# Reshaping a nanobody against LolA

Our target is LolA from Acetobacteraceae, a member of the protein family that ferries lipoproteins to the bacterial outer membrane.

Target sequence: MRRGLAATGLAIALAGCAVSGTDGLTAQQKAQVKRVEVCLNDPTPVEGSFIQRGPQQNGGAGHFRYAPGSLGLDYTVPHAMTLRASGAHLVLDDSQTGAVTRLNLSRNPLGLLLHVPVRFDGKIRVTDIRTAPGASQISLAQADNPSQGLLTLRFLDQNNRLQLSSLDGVDARGNRILIQLSDISQGSNVTGQSASVGIAPKN

Starting nanobody: QVQLVESGGALVQPGGSLRLSCAASGFTFSGLVVRWYRQAPGKEREWVAGMNTGTDPISYEDSVKGRFTISRDDARNTVYLQMNSLKPEDTAVYYCNVPTFDDYWGQGTQVTVSS

The two are predicted to dock like this:
């Protein structure tokens, strides 16, 4: 019996490939993805301390600020630098050397968080979603270019609330950046933001 | 050129109401996060309310929940803060903020709650 009749596979292949795409998530998994989406779109200010490991032997530490579509890092280690990222753009300003580095994030996993609103139903593919006692984790890729990298977000998951605790990005070449967050303040207890008096809406 | 202009601050009695406005020029609020902050004399600036205009989440600082309401009018490109049941502790300069790459701020509007 060496003859397989492949004539019946065409209708199944069209239904599976054209409609569902990458939709393999259970209803419970989709509900958890929605919780993450709500958390990442929460307009409440979030700030705290960060430690960066990578890429390679590099790293840093300092203070972070997050809002949907915007990330700011004020390094104190290795020395004073400011990173600002929004949309598809990142600027690193090294105040010690005067150097300014500009990057386009369209091919970088971090760029997946920097658009408002954050949505997991179009340009972003959820490649993994996991829960454990007190913790949740989601892995994200570009839907049309998933080999360009992976962004894994980890959350503390307590009292029906998610709190981002780390960002773990791996690009197509295997370069990894891990940002771990601590001392997180949310809402009225955001104390580090009062120092930003110098940002005025002027030319 | 991006600009945020707050207005509507005034002197009111305890228990009174005010509506603050934040008008944007050079961009639209649609698809952005908008926040209200306040700074009382001798205190650090504190967050009051926030809105993600691209989805549902609206959030409030605990002491203003049920009294303050953030809203928007897309036709006027304006975000509002309706403040009811005002208390002396609400006395502050109120700022509108859009946390983008440049982190835009308005100049502020003074609210004073006093008898």

The site spans a helix ending near LolA's Asn41, the proline-rich loop that follows, and neighboring strands and loops. Numbering runs sequentially along each chain, rather than by an antibody scheme. Every structure and every effect on binding here comes from computation, not measurement. We compare each design with the current lead, initially the starting nanobody.

## 1. Gly31→Tyr and Asp103→Val

Gly31 in CDR1 grazes LolA's Val116, while Asp103 in CDR3 grazes its Ile199. Replacing both brings a large predicted loss. The model finds no reliable pose, so we cannot read new contacts or tell which substitution is responsible.

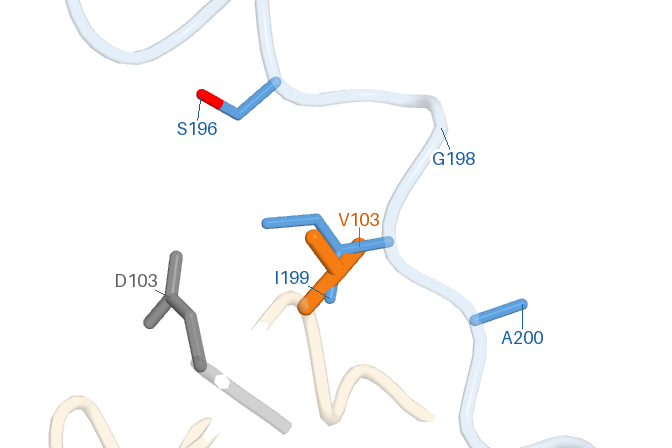
Asp103→Val overlaid on the earlier pose near LolA's Ser196, Gly198, Ile199 and Ala200, with the old side chain gray, the new one orange and target residues blue. In every panel, a dashed line is a polar contact in that particular model; the text counts only contacts that most of the models share.

## 2. Asp103→Ile

Now Asp103, with its faint contact to LolA's Ile199, changes alone. Predicted affinity falls sharply. Isoleucine only brushes the target's Ser196 and Val197. These contacts hardly explain the drop, though trading a charge for a poorly buried hydrophobic group may contribute.

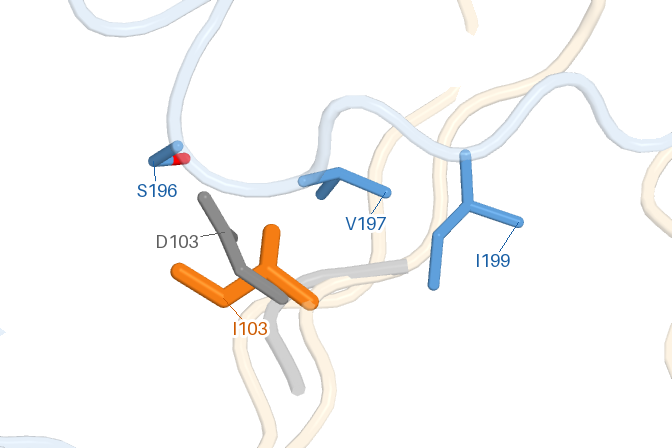
Asp103→Ile beside LolA's Ser196, Val197 and Ile199.

## 3. Val33→His

Val33 in CDR1 rests against LolA's Pro43 and Pro68. With histidine here, we see a large predicted loss. No dependable pose emerges; perhaps a bulkier, polar ring cannot fit between those prolines.

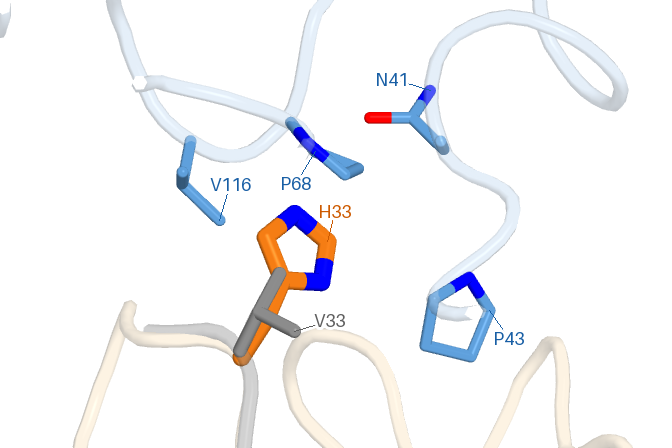
Val33→His overlaid on the earlier pose, with LolA's Asn41, Pro43, Pro68 and Val116.

## 4. Arg35→Tyr

Arg35 in CDR1 hydrogen-bonds to the backbone of LolA's Pro43 and leans on Pro45. Predicted affinity rises with tyrosine, and this design becomes the current lead.

Tyrosine keeps the backbone bond while packing against the target's Pro43, Pro45 and Ala67. An aromatic ring plausibly suits these nonpolar surfaces. The nanobody's framework also gains hydrogen bonds, from Arg45 and Trp47 to LolA's backbone between Val190 and Gly192, so the benefit may not be entirely local.

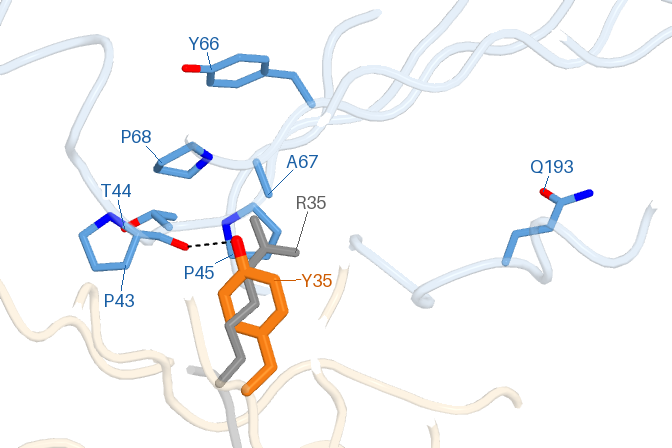
Arg35→Tyr with LolA's Pro43, Pro45, Tyr66 and Ala67.

## 5. Gly31→Ala and Gly54→Ala

Both glycines skim LolA's Val116, and Gly54 in CDR2 also skims Pro117. Adding a methyl group to each leaves predicted affinity about the same, and the lead stands. Ala31 remains peripheral, while Ala54 settles against both target residues. That packing may be offset elsewhere, since the nanobody's Asn52 loses a hydrogen bond to LolA's Asn41.

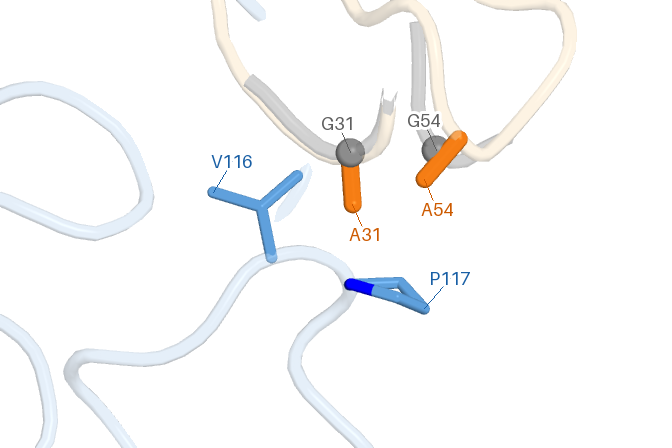
Gly31→Ala and Gly54→Ala near LolA's Val116 and Pro117.

## 6. Thr100→Ser

Thr100 in CDR3 lightly touches LolA's Ser70 and Ser86. The prediction is essentially unchanged, so we keep threonine. Serine makes the same light contacts, suggesting that the methyl group contributes little, although the neighboring Pro99 loses its backbone hydrogen bond to the target's Ser70.

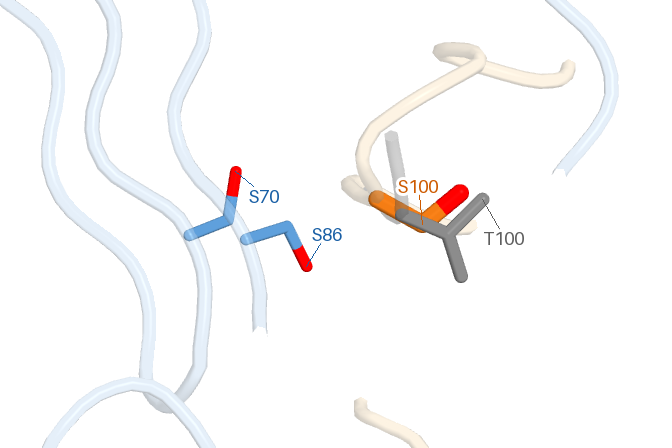
Thr100→Ser beside LolA's Ser70 and Ser86.

## 7. Val33→Ser

In the current lead, Val33 sits against LolA's Pro68. A smaller, polar side chain produces a large predicted loss. Serine hydrogen-bonds to that proline's backbone, but the nanobody's Asn52 and Ser59 give up bonds to the target's Asn41 and Thr44, respectively. Valine's nonpolar shape seems to seat the interface in a way the new bond cannot.

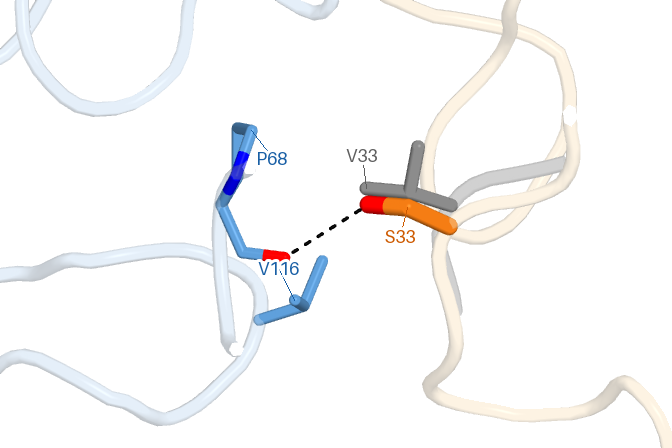
Val33→Ser near LolA's Pro68 and Val116.

## 8. Ser59→Tyr

Ser59 in CDR2 hydrogen-bonds to both the backbone and side chain of LolA's Thr44. With tyrosine, predicted affinity falls steeply. The ring lies against the target's Asp42 and Pro43, the Thr44 bonds disappear, and the nanobody's Arg45 and Asn52 lose hydrogen bonds too. Tyrosine's hydroxyl probably sits too far out to do serine's job.

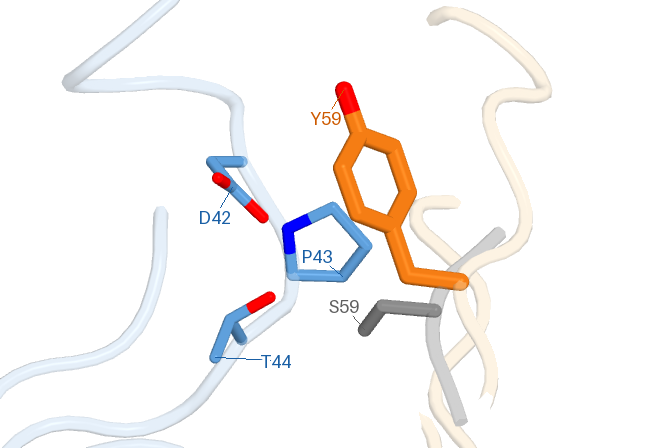
Ser59→Tyr with LolA's Asp42, Pro43 and Thr44.

## 9. Pro57→Ile

Pro57 in CDR2 contacts LolA's Pro43. Isoleucine gives a predicted gain, and we carry it forward alongside Tyr35.

The new side chain retains Pro43 and reaches the target's Asn41, probably filling the space at the helix end more fully. Elsewhere, the nanobody's Thr55 meets Asn41, and its Phe101 gains a backbone hydrogen bond to LolA's Arg84. The gain comes even though its Asp103 loses a salt bridge to the target's Arg65.

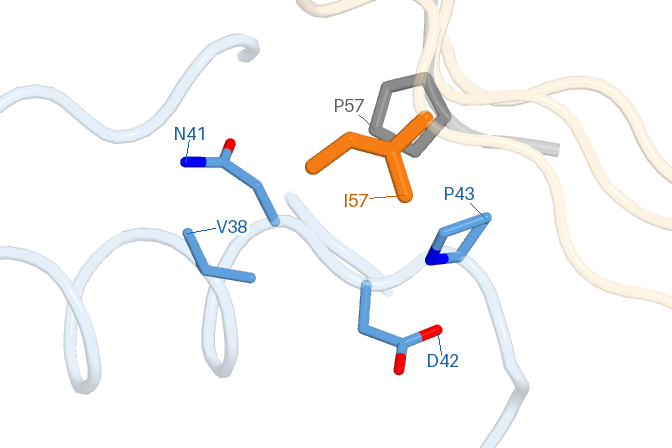
Pro57→Ile with LolA's Val38, Asn41, Asp42 and Pro43.

## 10. Leu32→Ala and Tyr35→Arg

Leu32 in CDR1 just reaches LolA's Val116. Tyr35 bonds to the target's Pro43 backbone and lies against Pro43, Pro45 and Ala67. Trimming the leucine while restoring arginine raises predicted affinity, making this the current lead.

The pose shifts. Ala32 stays marginal, while Arg35 bonds to the backbones of LolA's Pro43 and Tyr66. The nanobody's Val33 regains the target's Pro43, and Ile57 reaches its Val38, as some framework contacts slip away. Tyrosine was preferred earlier, so the choice at position 35 may depend on its surroundings, but we cannot divide the credit between these substitutions.

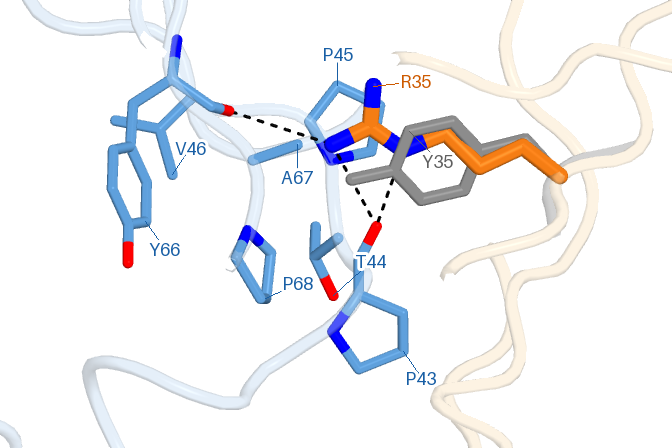
Tyr35→Arg with LolA's Pro43, Pro45, Tyr66 and Ala67.

## 11. Arg35→Gly and Gly54→Phe

Arg35 holds LolA's backbone at Pro43 and Tyr66, whereas Gly54 merely brushes Pro117. The result is a large predicted loss. Gly35 makes no stable contact, Phe54 presses against the target's Val116 and Pro117, and the pose moves, breaking a bond between the nanobody's Asn52 and LolA's Asn41. The missing arginine, the added bulk, or both could be responsible.

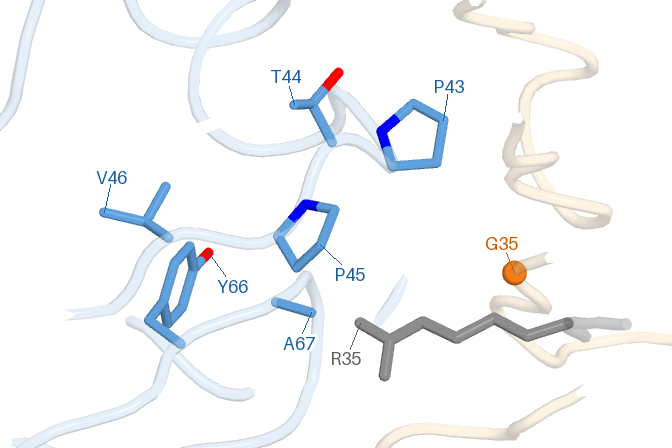
Arg35→Gly near LolA's Pro43, Pro45 and Tyr66.

## 12. Asp103→Glu

Asp103 has no persistent target contact in the current lead. Lengthening it makes no appreciable predicted difference, and aspartate stays. Glutamate only grazes LolA's Arg65. Set beside the isoleucine result, this suggests that an acidic or polar character matters more than any particular contact.

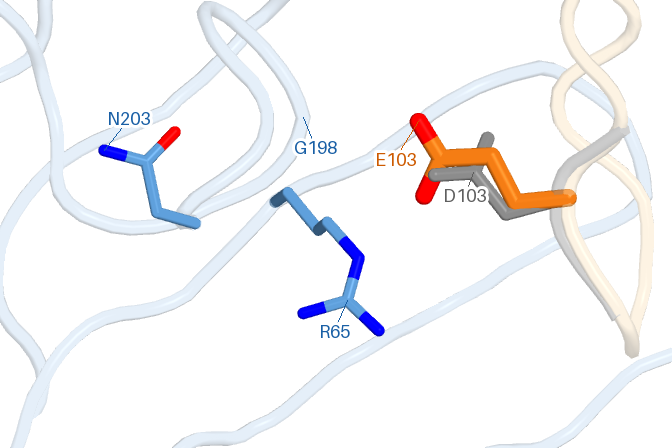
Asp103→Glu near LolA's Arg65, Gly198 and Asn203.

## 13. Gly50→Val and Asn52→Leu

In CDR2, Gly50 lies just within reach of LolA's Pro43, and Asn52 hydrogen-bonds to the backbone and side chain of its Asn41. Predicted affinity drops heavily, and no credible pose is found. Leucine's side chain cannot form those bonds, and valine may crowd the target loop, but the effects cannot be separated.

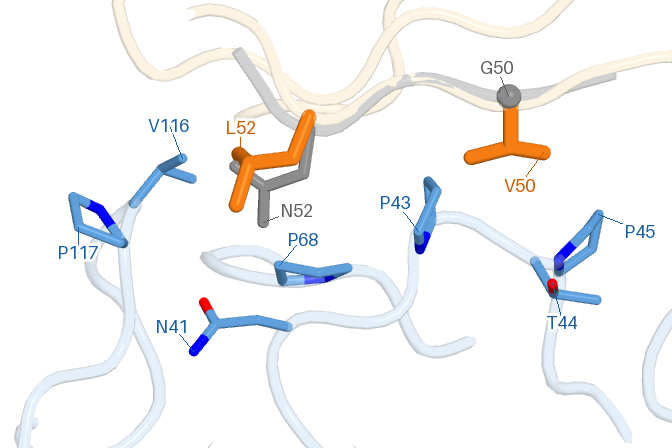
Gly50→Val and Asn52→Leu overlaid on the earlier pose, with LolA's Asn41, Pro43, Thr44 and Pro68.

## 14. Asn52→His and Ile58→Val

Asn52 is again bonded to LolA's Asn41, and Ile58 in CDR2 has only glancing contact with Pro43. This pair brings a predicted loss. His52 rests on the target's Asn41, Pro68 and Pro117 without hydrogen-bonding. Val58 makes a backbone bond to LolA's Gly198 and contacts the stretch through Ala200. Losing asparagine's bonds is a plausible cause, though it is not isolated here.

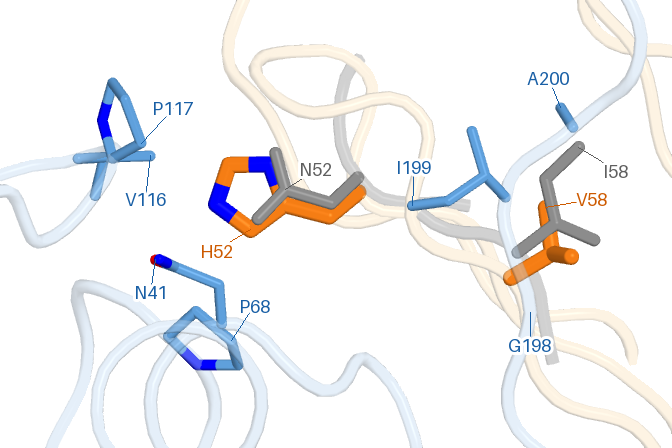
Asn52→His and Ile58→Val with LolA's Asn41, Pro68, Pro117 and Gly198 through Ala200.

## 15. Gly31→Ala and Arg35→Pro

Gly31 skims LolA's Val116, while Arg35 bonds to its Pro43 and Tyr66 backbones. Predicted affinity falls. Ala31 stays peripheral, Pro35 has no lasting target contact, and the pose shifts. Since Ala31 was tolerated in an earlier pair, suspicion rests mainly on proline, which can neither reach those backbone groups nor donate a hydrogen bond.

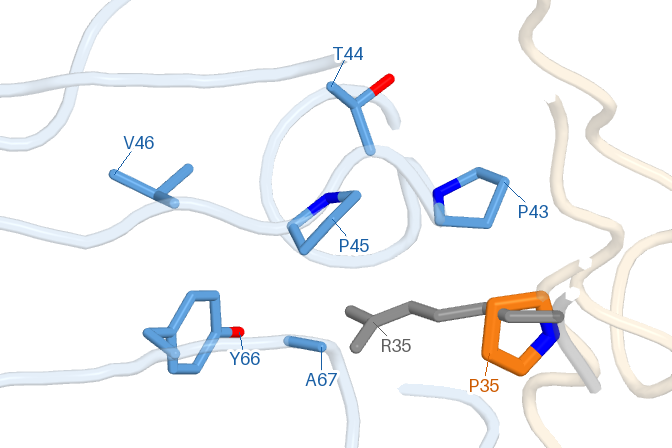
Arg35→Pro near LolA's Pro43, Pro45 and Tyr66.

## 16. Val33→Ile and Thr100→Gln

Val33 nestles against LolA's Pro43 and Pro68, and Thr100 faintly contacts its Ser70. Enlarging both gives a large predicted loss, with no trustworthy pose. Tight space around position 33 would fit the histidine result, but glutamine could also be at fault.

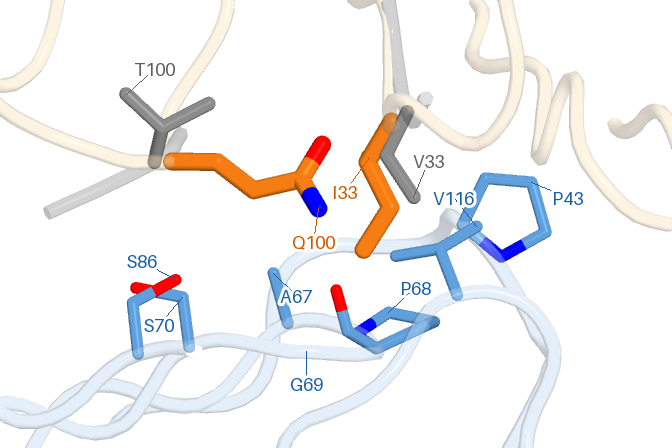
Val33→Ile and Thr100→Gln overlaid on the earlier pose, with LolA's Pro43, Pro68, Ser70 and Ser86.

## 17. Phe101→Leu

Phe101 in CDR3 covers LolA's Arg84, Ala85, Ser86 and Val91, and its backbone bonds to Arg84. Predicted affinity holds roughly level, so phenylalanine remains. Leucine preserves all these contacts despite a shift in pose, suggesting that hydrophobic bulk is enough without an aromatic ring.

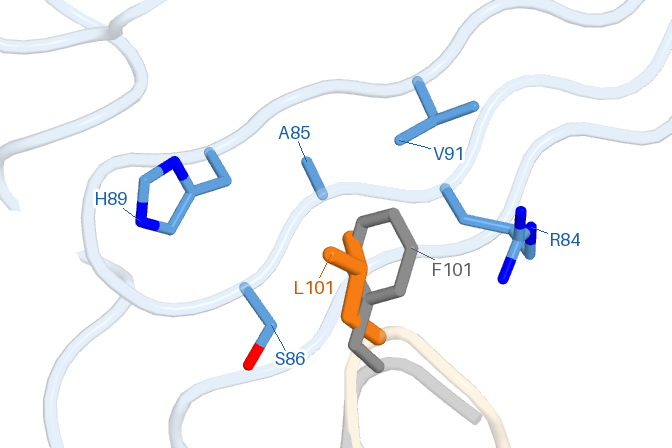
Phe101→Leu against LolA's Arg84, Ala85, Ser86, His89 and Val91.

## What the predictions favor

The best design overall is design 10. It differs from the start only by Leu32→Ala and Pro57→Ile, yet its predicted affinity is far higher and its interface is modelled with confidence.

Final nanobody: QVQLVESGGALVQPGGSLRLSCAASGFTFSGAVVRWYRQAPGKEREWVAGMNTGTDIISYEDSVKGRFTISRDDARNTVYLQMNSLKPEDTAVYYCNVPTFDDYWGQGTQVTVSS

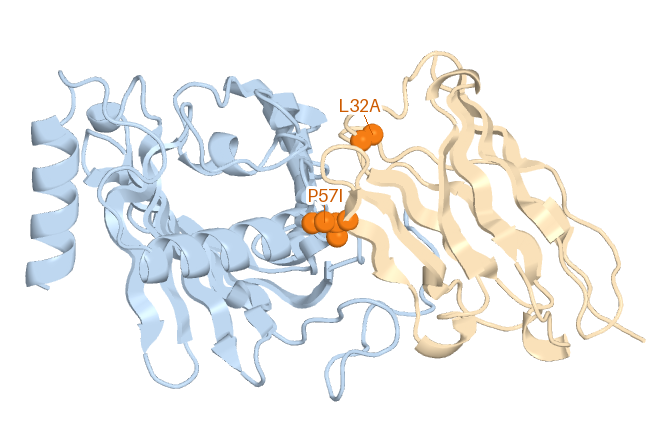
The final complex, with LolA pale blue, the nanobody pale orange and side chains that differ from the start as orange spheres.

The predictions favor a close fit around LolA's Asn41 to Pro45 segment. On the nanobody, that means compact, nonpolar valine at 33 against the target's prolines, and isoleucine at 57 against the helix end. Position 35 suits a long hydrogen-bond donor that reaches the target backbone: arginine in the best design, tyrosine in an earlier setting. Small polar residues, Asn52 and Ser59, pair with LolA's Asn41 and Thr44, while the nanobody's Trp47 lies over the same loop.

In CDR3, the models favor a sizeable hydrophobe at 101 against LolA's strands, beside Asp102, which forms a salt bridge with the target's Arg84. Position 103 accepts either acidic residue.

The changes they disfavor most clearly are histidine or serine at 33, tyrosine at 59 and isoleucine at 103. Paired substitutions also caution against glycine or proline at 35 and against replacing Asn52. Around this loop, a new contact seems worthwhile mainly when the surrounding fit survives.